The target is a HicA family toxin from a type II toxin-antitoxin system of Sphingomonas.

Target sequence: MTRIAKLYAAVLANPKTAITFAEFERLLRATGFVLVRIKGSHRHYDVPQVFTVLPDGKAVKVYLVRRFLEIVDEHGLHVEI

Starting nanobody, numbered sequentially along the chain: QVQLQESGGGLVQAGGSLRLSCAASRSLPSITFMNWYRQPPGMQRELVATIGSRDGANYADSVKGRFTISRDRARNTVYLQMNSLKPEDTGVYYCNALAISLRSDNDPNYWGQGTQVTVSS

This is the structural model for those sequences.
Amino acid sequence: MTRIAKLYAAVLANPKTAITFAEFERLLRATGFVLVRIKGSHRHYDVPQVFTVLPDGKAVKVYLVRRFLEIVDEHGLHVEI
Amino acid sequence: QVQLQESGGGLVQAGGSLRLSCAASRSLPSITFMNWYRQPPGMQRELVATIGSRDGANYADSVKGRFTISRDRARNTVYLQMNSLKPEDTGVYYCNALAISLRSDNDPNYWGQGTQVTVSS
Repeated sequence: MTRIAKLYAAVLANPKTAITFAEFERLLRATGFVLVRIKGSHRHYDVPQVFTVLPDGKAVKVYLVRRFLEIVDEHGLHVEI
Repeated sequence: QVQLQESGGGLVQAGGSLRLSCAASRSLPSITFMNWYRQPPGMQRELVATIGSRDGANYADSVKGRFTISRDRARNTVYLQMNSLKPEDTGVYYCNALAISLRSDNDPNYWGQGTQVTVSS
């Protein structure tokens, strides 16, 4: 099982699972999100839809993980597991 | 509270088939994902298959082409059809349902108790 598959399995099992912002961005890119702009701490992704994320220290707030999972479902995104 | 109950596990020879069922105690209108995990003996639990609210399915590489996840919304049941079973598929299989809402910071997360699958050579 790849590192990305482990990350996705963990957040799918519990969106409150502690992951780093770096891990979250790897998950985004592996899912097909494309980073189009960085402004300060904000990372703007635009595919499949606009999704702006920012770190919380080295971590990521749970609402961003929830939003990621909702986007995966809404667009039928393929996550390699 | 929703209760998930797995069934359909058992002992089967390599090359055989099993169909696992995961029945919910009531309708699950807010569920975003229904998932199957498995825990092989002495190993960590791993994600096997996932199905989204629009029936998009994803599978672990180790089961692609052999396993099929599906659901029957009228019966509040998710299935895992397991074909061409291998000894490596032995483990406890868990059903999981995750509900995510745009307007809630509560994510109901339901797990079944697991069903044993044993594949003998």

Every structure and every effect on binding described here is a computed prediction, not a measurement.

The thing to know about the first candidate, G52N+I100Q, is that it greatly weakens the predicted interaction. In the binder's CDR3, I100 lies against target R66 and L69, whereas glutamine gives up both for E70. N52, in CDR2, only grazes target D73 and G76. Burying a leucine probably suits isoleucine better than a polar amide, but the two changes come together and contacts also rearrange elsewhere. The starting design remains the running best.

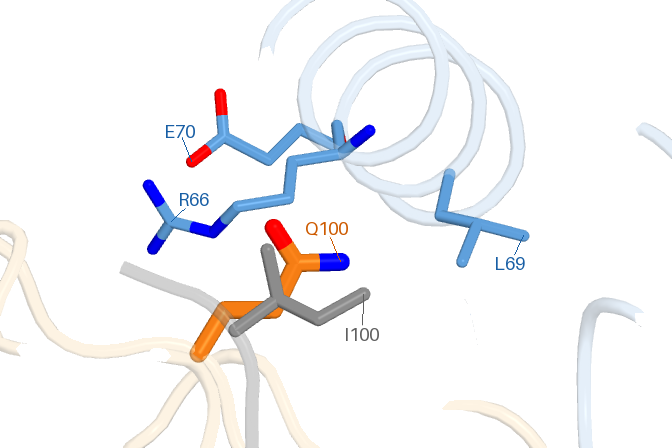
I100Q beside target R66, L69 and E70, with the old side chain in gray, the new one in orange and target residues in blue. Dashes in these pictures mark polar contacts in a single prediction; a bond that most other predictions lack is treated as absent in the text.

Under T32P+Y59W, predicted binding is worse. Binder T32, in CDR1, rests on target D73, and proline all but loses that contact. Position 59, in CDR2, only brushes target I81 with either ring. The visible loss is at 32, where proline may also constrain the loop, and neither change is kept.

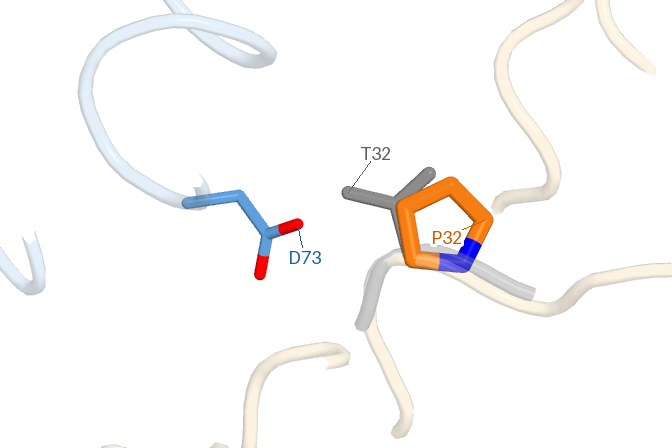
T32P with target D73.

According to the prediction, P29D+G56Y makes the binder better at holding the target. Position 29, in CDR1, has no lasting contact before or after. In CDR2, the tyrosine replacing G56 reaches target H75 and G76, and binder N58 gains a hydrogen bond to the backbone of target V79. A flat ring can lie close against a glycine, so the new packing is the likelier explanation. Both changes enter the running best.

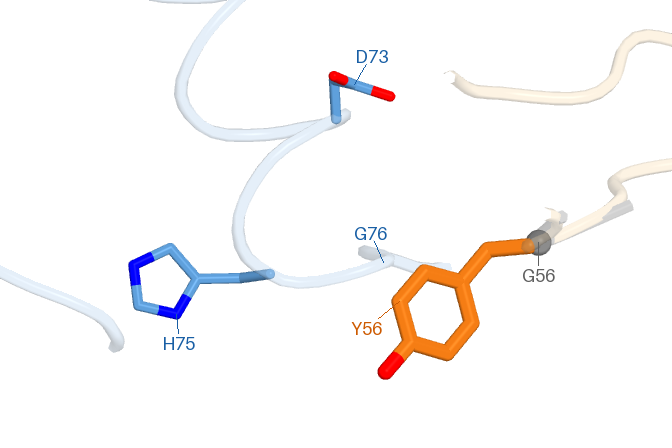
G56Y with target D73, H75 and G76.

With S104R+D105G+N106T, all in CDR3, the predicted interaction strengthens. The new side chains do little directly: R104 has no steady partner, T106 only skims target R66, and G105 keeps the backbone hydrogen bond to R66 while losing one to K16. The gains are next door, where binder L102 now contacts target R66 and R67, and binder D107 adds a salt bridge to K16 alongside its existing one to R66. The loop may be seating itself better, and all three changes are carried forward.

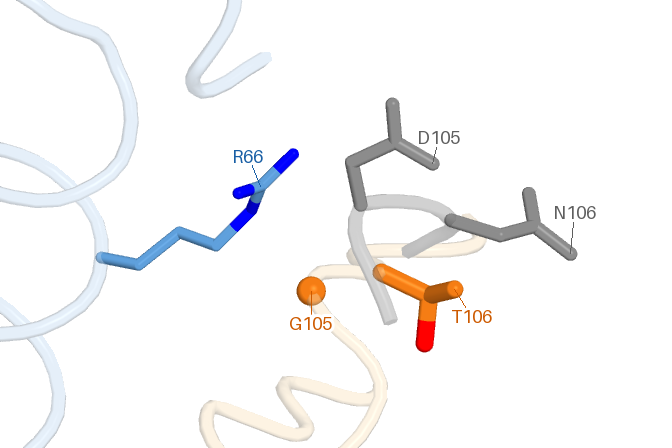
D105G and N106T with target R66.

Under Y56H+D107M, modelled binding is far worse. H56 loses the tyrosine's hold on target H75 and G76, and methionine cannot replace the salt bridges from binder D107 to K16 and R66. The pose shifts, leaving M107 loosely near target R29, A30 and G32, while binder I100 and L102 both leave R66. Two separate footholds go at once, and the running best stands.

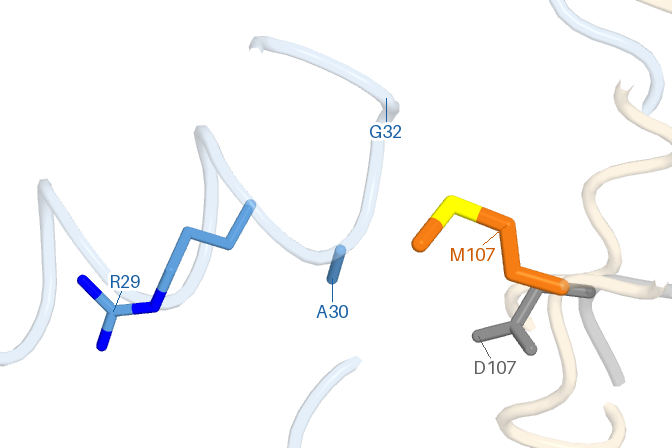
D107M with target R29, A30 and G32, the old binder superposed on the new pose.

The prediction has S53R+L98F making the binder much worse at holding the target, with no reliable pose. In the running best, CDR2's S53 hydrogen-bonds to target D73 through both backbone and side chain, and CDR3's L98 sits against target L12 and P15. Arginine might seem a natural partner for aspartate, but both replacements are bulkier and may not fit. Neither is kept.

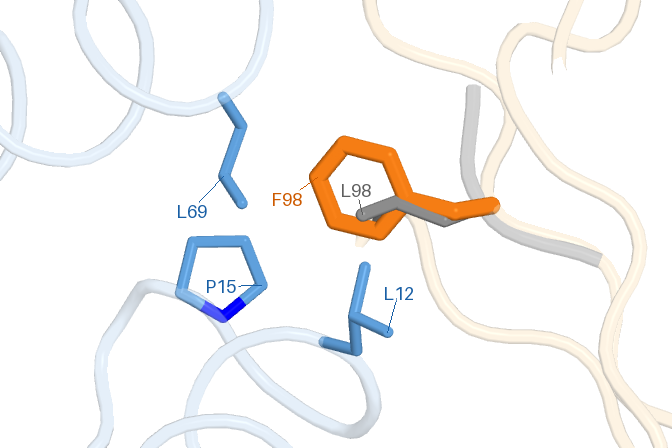
L98F, superposed on the earlier pose, with target L12, P15 and L69.

T32K+S53I greatly weakens the predicted interaction, and here too the binder cannot be placed with confidence. Both original residues contact target D73. Isoleucine removes the hydroxyl that bonds to that carboxylate, and lysine puts a long chain where a compact threonine sat. A complementary charge is apparently not enough to rescue the pair, which is dropped.

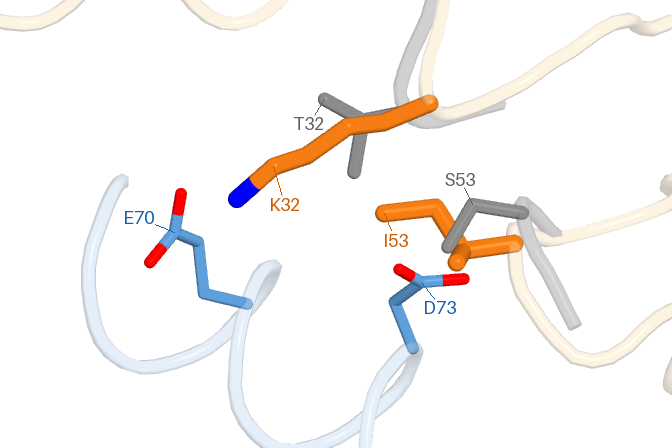
T32K and S53I, superposed on the earlier pose, with target E70 and D73.

Under Y56W+L102P+D107A, expected binding is far worse. W56 still covers target G76 but loses H75. P102 gives up the leucine's contacts with target R66, R67 and E70, and A107 stays against P15 and R66 without either salt bridge. With losses at all three positions, no single change can be blamed, and the running best is unchanged.

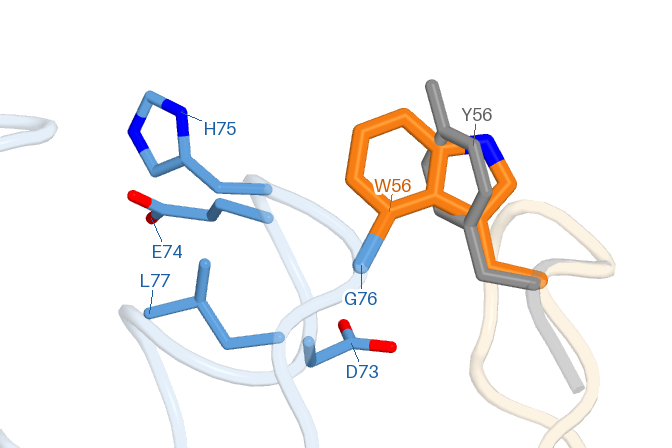
Y56W with target D73, E74, H75, G76 and L77.

According to the prediction, N58Y+D107Q leaves the binder much less able to hold the target, and no trustworthy pose emerges. Binder N58, in CDR2, had hydrogen-bonded to target H78 and the V79 backbone, a geometry that a long aromatic side chain is unlikely to reproduce. Glutamine at 107 is polar but has no charge to offer K16 and R66. The candidate is set aside.

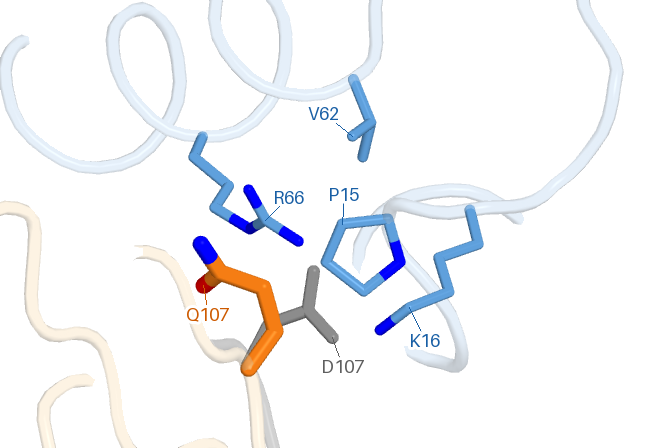
D107Q, superposed on the earlier pose, with target P15, K16, V62 and R66.

The thing to know about T50G+I100V+D107Y is that it sharply weakens the predicted interaction and leaves the pose unresolved. Binder T50, in CDR2, was only marginally touching target L12 and I81. Valine shortens a side chain that lay across target R66, L69 and E70, and tyrosine replaces the charge at 107 with bulk. Any of these could contribute, and none is kept.

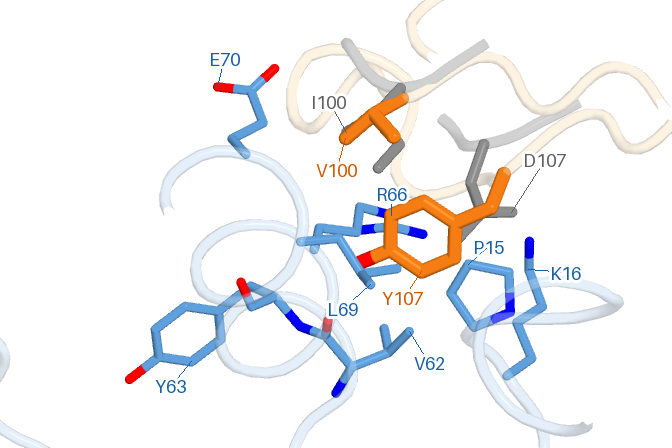
D107Y and I100V, superposed on the earlier pose, with target P15, K16, V62, Y63, R66, L69 and E70.

Under I31V+L102S, predicted binding is better. Position 31, in CDR1, makes no steady contact with either side chain. S102 keeps the leucine's contacts with target R66 and R67 and now hydrogen-bonds to E70 through both its backbone and its hydroxyl. This face of the target helix is highly charged, so a small polar residue plausibly suits it better than a hydrophobic one. The pair joins the running best.

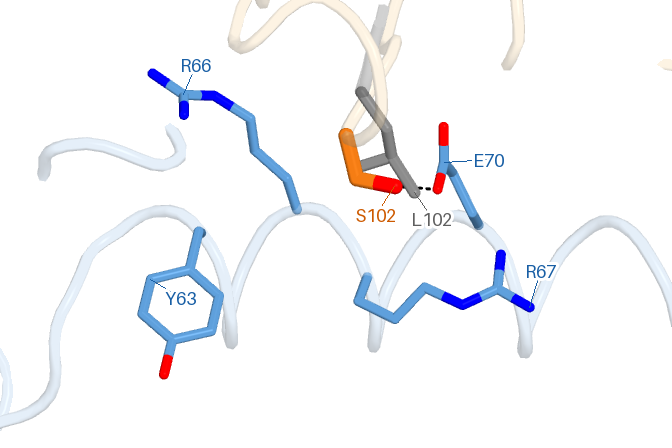
L102S with target Y63, R66, R67 and E70.

A99E+D107S is computed to make the binder worse at holding the target. Position 99, in CDR3, has no steady target partner either way. S107 remains against target P15 and R66 but forms neither salt bridge. Binder S102 also slips off R66 and R67, and binder N35 off L12. The missing charge at 107 is the obvious suspect, and the running best stays.

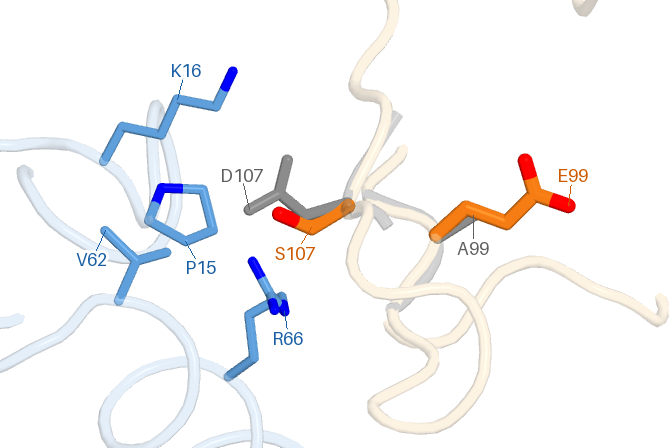
D107S and A99E with target P15, K16, V62 and R66.

S30G+D107S weakens the predicted interaction. Binder position 30, in CDR1, has no lasting contact as serine or glycine. S107 again keeps the packing and loses the salt bridges to target K16 and R66, and binder S102 again leaves R66. The same loss with a different companion change points toward position 107. Neither change is retained.

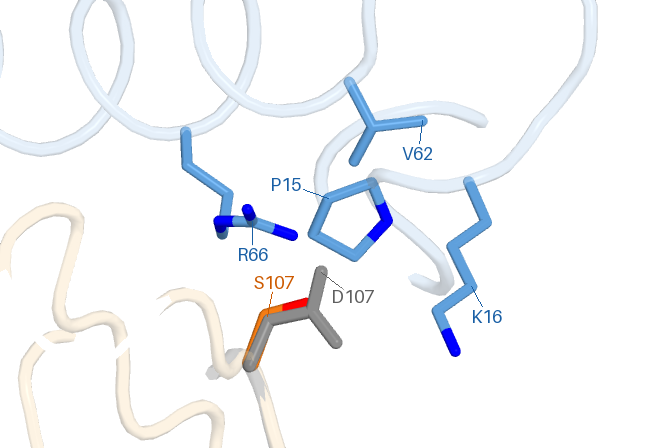
D107S with target P15, K16, V62 and R66.

Under S30G+D55G, modelled binding is essentially unaffected. Neither position 30 nor CDR2's position 55 engages the target, and a new contact between binder N58 and target I81 brings no evident benefit. The running best stays, but S30G now looks harmless, which strengthens the case that D107S caused the previous loss.

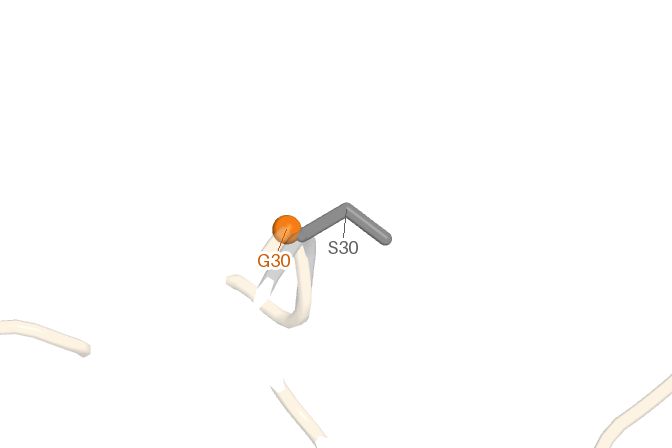
S30G, with no target residue near enough to be drawn.

According to the prediction, D55G+P108D makes the binder no better or worse at holding the target. Neither position 55 nor CDR3's position 108 has a steady contact before or after. Binder N58 gains packing on target V79, while binder S102 loses it on R66. An added aspartate beside D107 finds no partner, so placement seems to matter more than the loop's overall charge. The running best is unchanged.

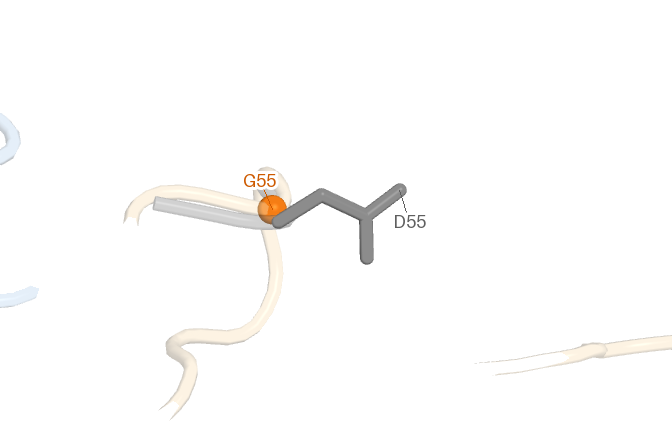
D55G, with no target residue near enough to be drawn.

The thing to know about T32K+S102R+G105L is that it greatly weakens the predicted interaction. K32 scarcely reaches target D73. R102 does form a salt bridge with target E70, but it gives up the serine's hydrogen bonds and brings positive charge close to R67. L105 loses the glycine's backbone bond to R66, and binder D107 loses its bridge to K16. One new ion pair apparently cannot pay for all this, and the candidate is dropped.

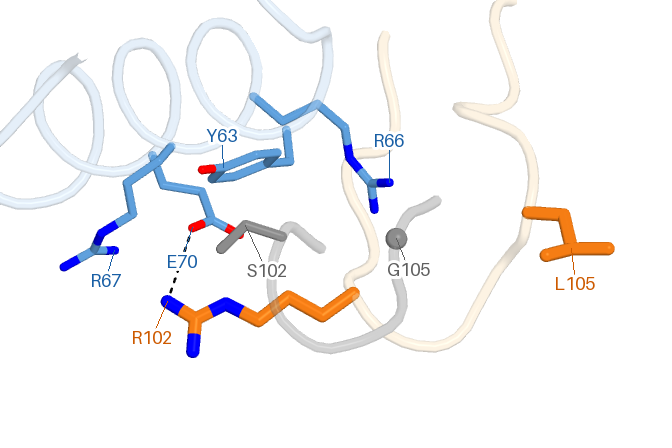
S102R and G105L with target Y63, R66, R67 and E70.

Under S53H+S101W, expected binding is far worse. H53 keeps the backbone hydrogen bond to target D73 but loses the side-chain one. In CDR3, W101 looks productive, lying on target R66 and hydrogen-bonding to E70 where serine hardly touched them. However, binder S102 loses its R67 contact and its backbone bond to E70, and binder D107 loses K16. The indole may be displacing its neighbors, though the loss at 53 could matter as much. Neither change is kept.

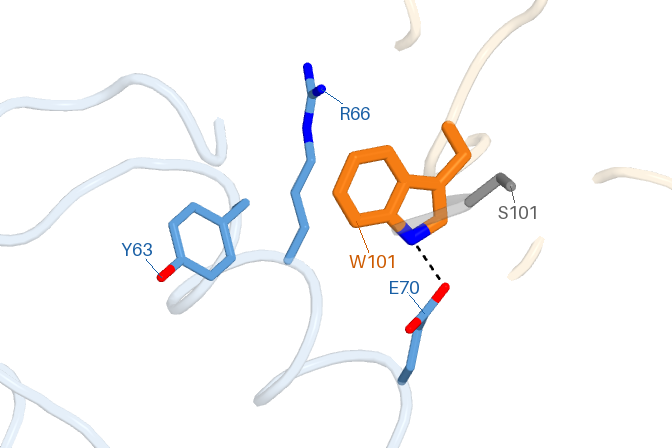
S101W with target Y63, R66 and E70.

F33I+D107N is predicted to make the binder much worse at holding the target, with no dependable pose. Binder F33, in CDR1, spans target L12, L69, V72 and D73, a largely hydrophobic patch that isoleucine would probably cover less well. Asparagine keeps the shape of D107 but not its charge. Their effects cannot be separated, and both are discarded.

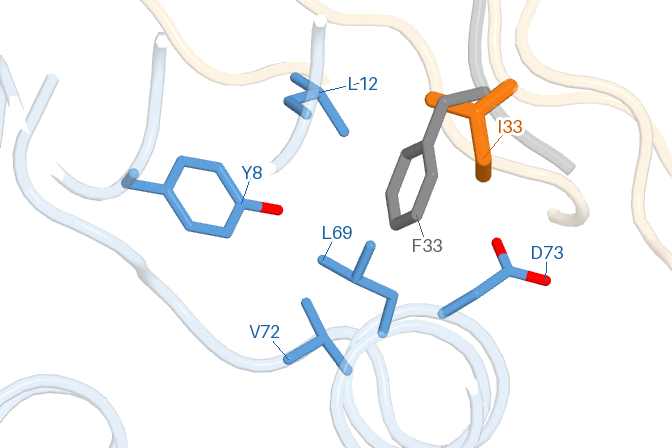
F33I, superposed on the earlier pose, with target Y8, L12, L69, V72 and D73.

The best design overall carries P29D+I31V+G56Y+L102S+S104R+D105G+N106T. Its predicted binding is far better than that of the start, and its interface is modelled with confidence.

Final sequence: QVQLQESGGGLVQAGGSLRLSCAASRSLDSVTFMNWYRQPPGMQRELVATIGSRDYANYADSVKGRFTISRDRARNTVYLQMNSLKPEDTGVYYCNALAISSRRGTDPNYWGQGTQVTVSS

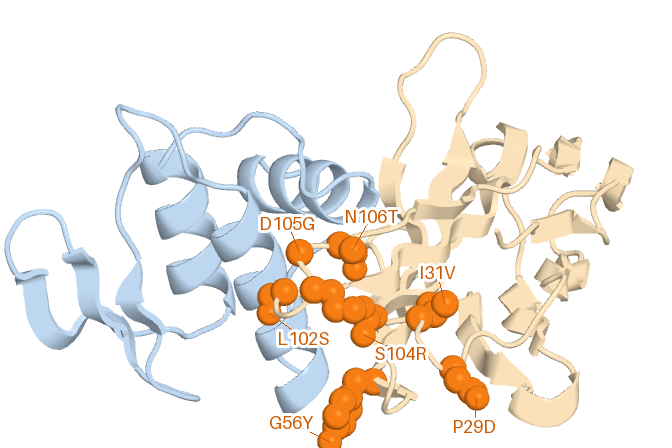
The final complex, with the target in pale blue, the binder in pale orange and the side chains that differ from the start as orange spheres.

The predictions favor a hydrophobic center with precisely placed polar residues around it. Binder F33, L98 and I100 cover the patch around target L12, P15, L69 and V72. The framework, unchanged throughout, contributes too: L47 lies on target A9, L12 and I81, Y37 bonds to the backbone of A9 and A13, and W111 rests on A13.

Against target K16 and R66, the clearest preference is for aspartate at binder 107. Every candidate replacing it fares worse, although each carries other changes too. In the same loop, the favored designs have a small hydrogen-bonding residue at 102 for target E70 and glycine at 105, whose backbone bonds to R66. Around target D73, the predictions favor compact T32 and S53. Farther along, they favor tyrosine at binder 56 over target H75 and G76, and asparagine at 58 for H78.

The things to avoid, on these predictions, are removing the charge at 107, disturbing the hydrophobic center, and putting long or bulky side chains where small ones already fit, even when the new charge looks complementary. Binder positions 30, 55 and 108, which make no steady contact, appear to tolerate the changes tried but offer no predicted gain.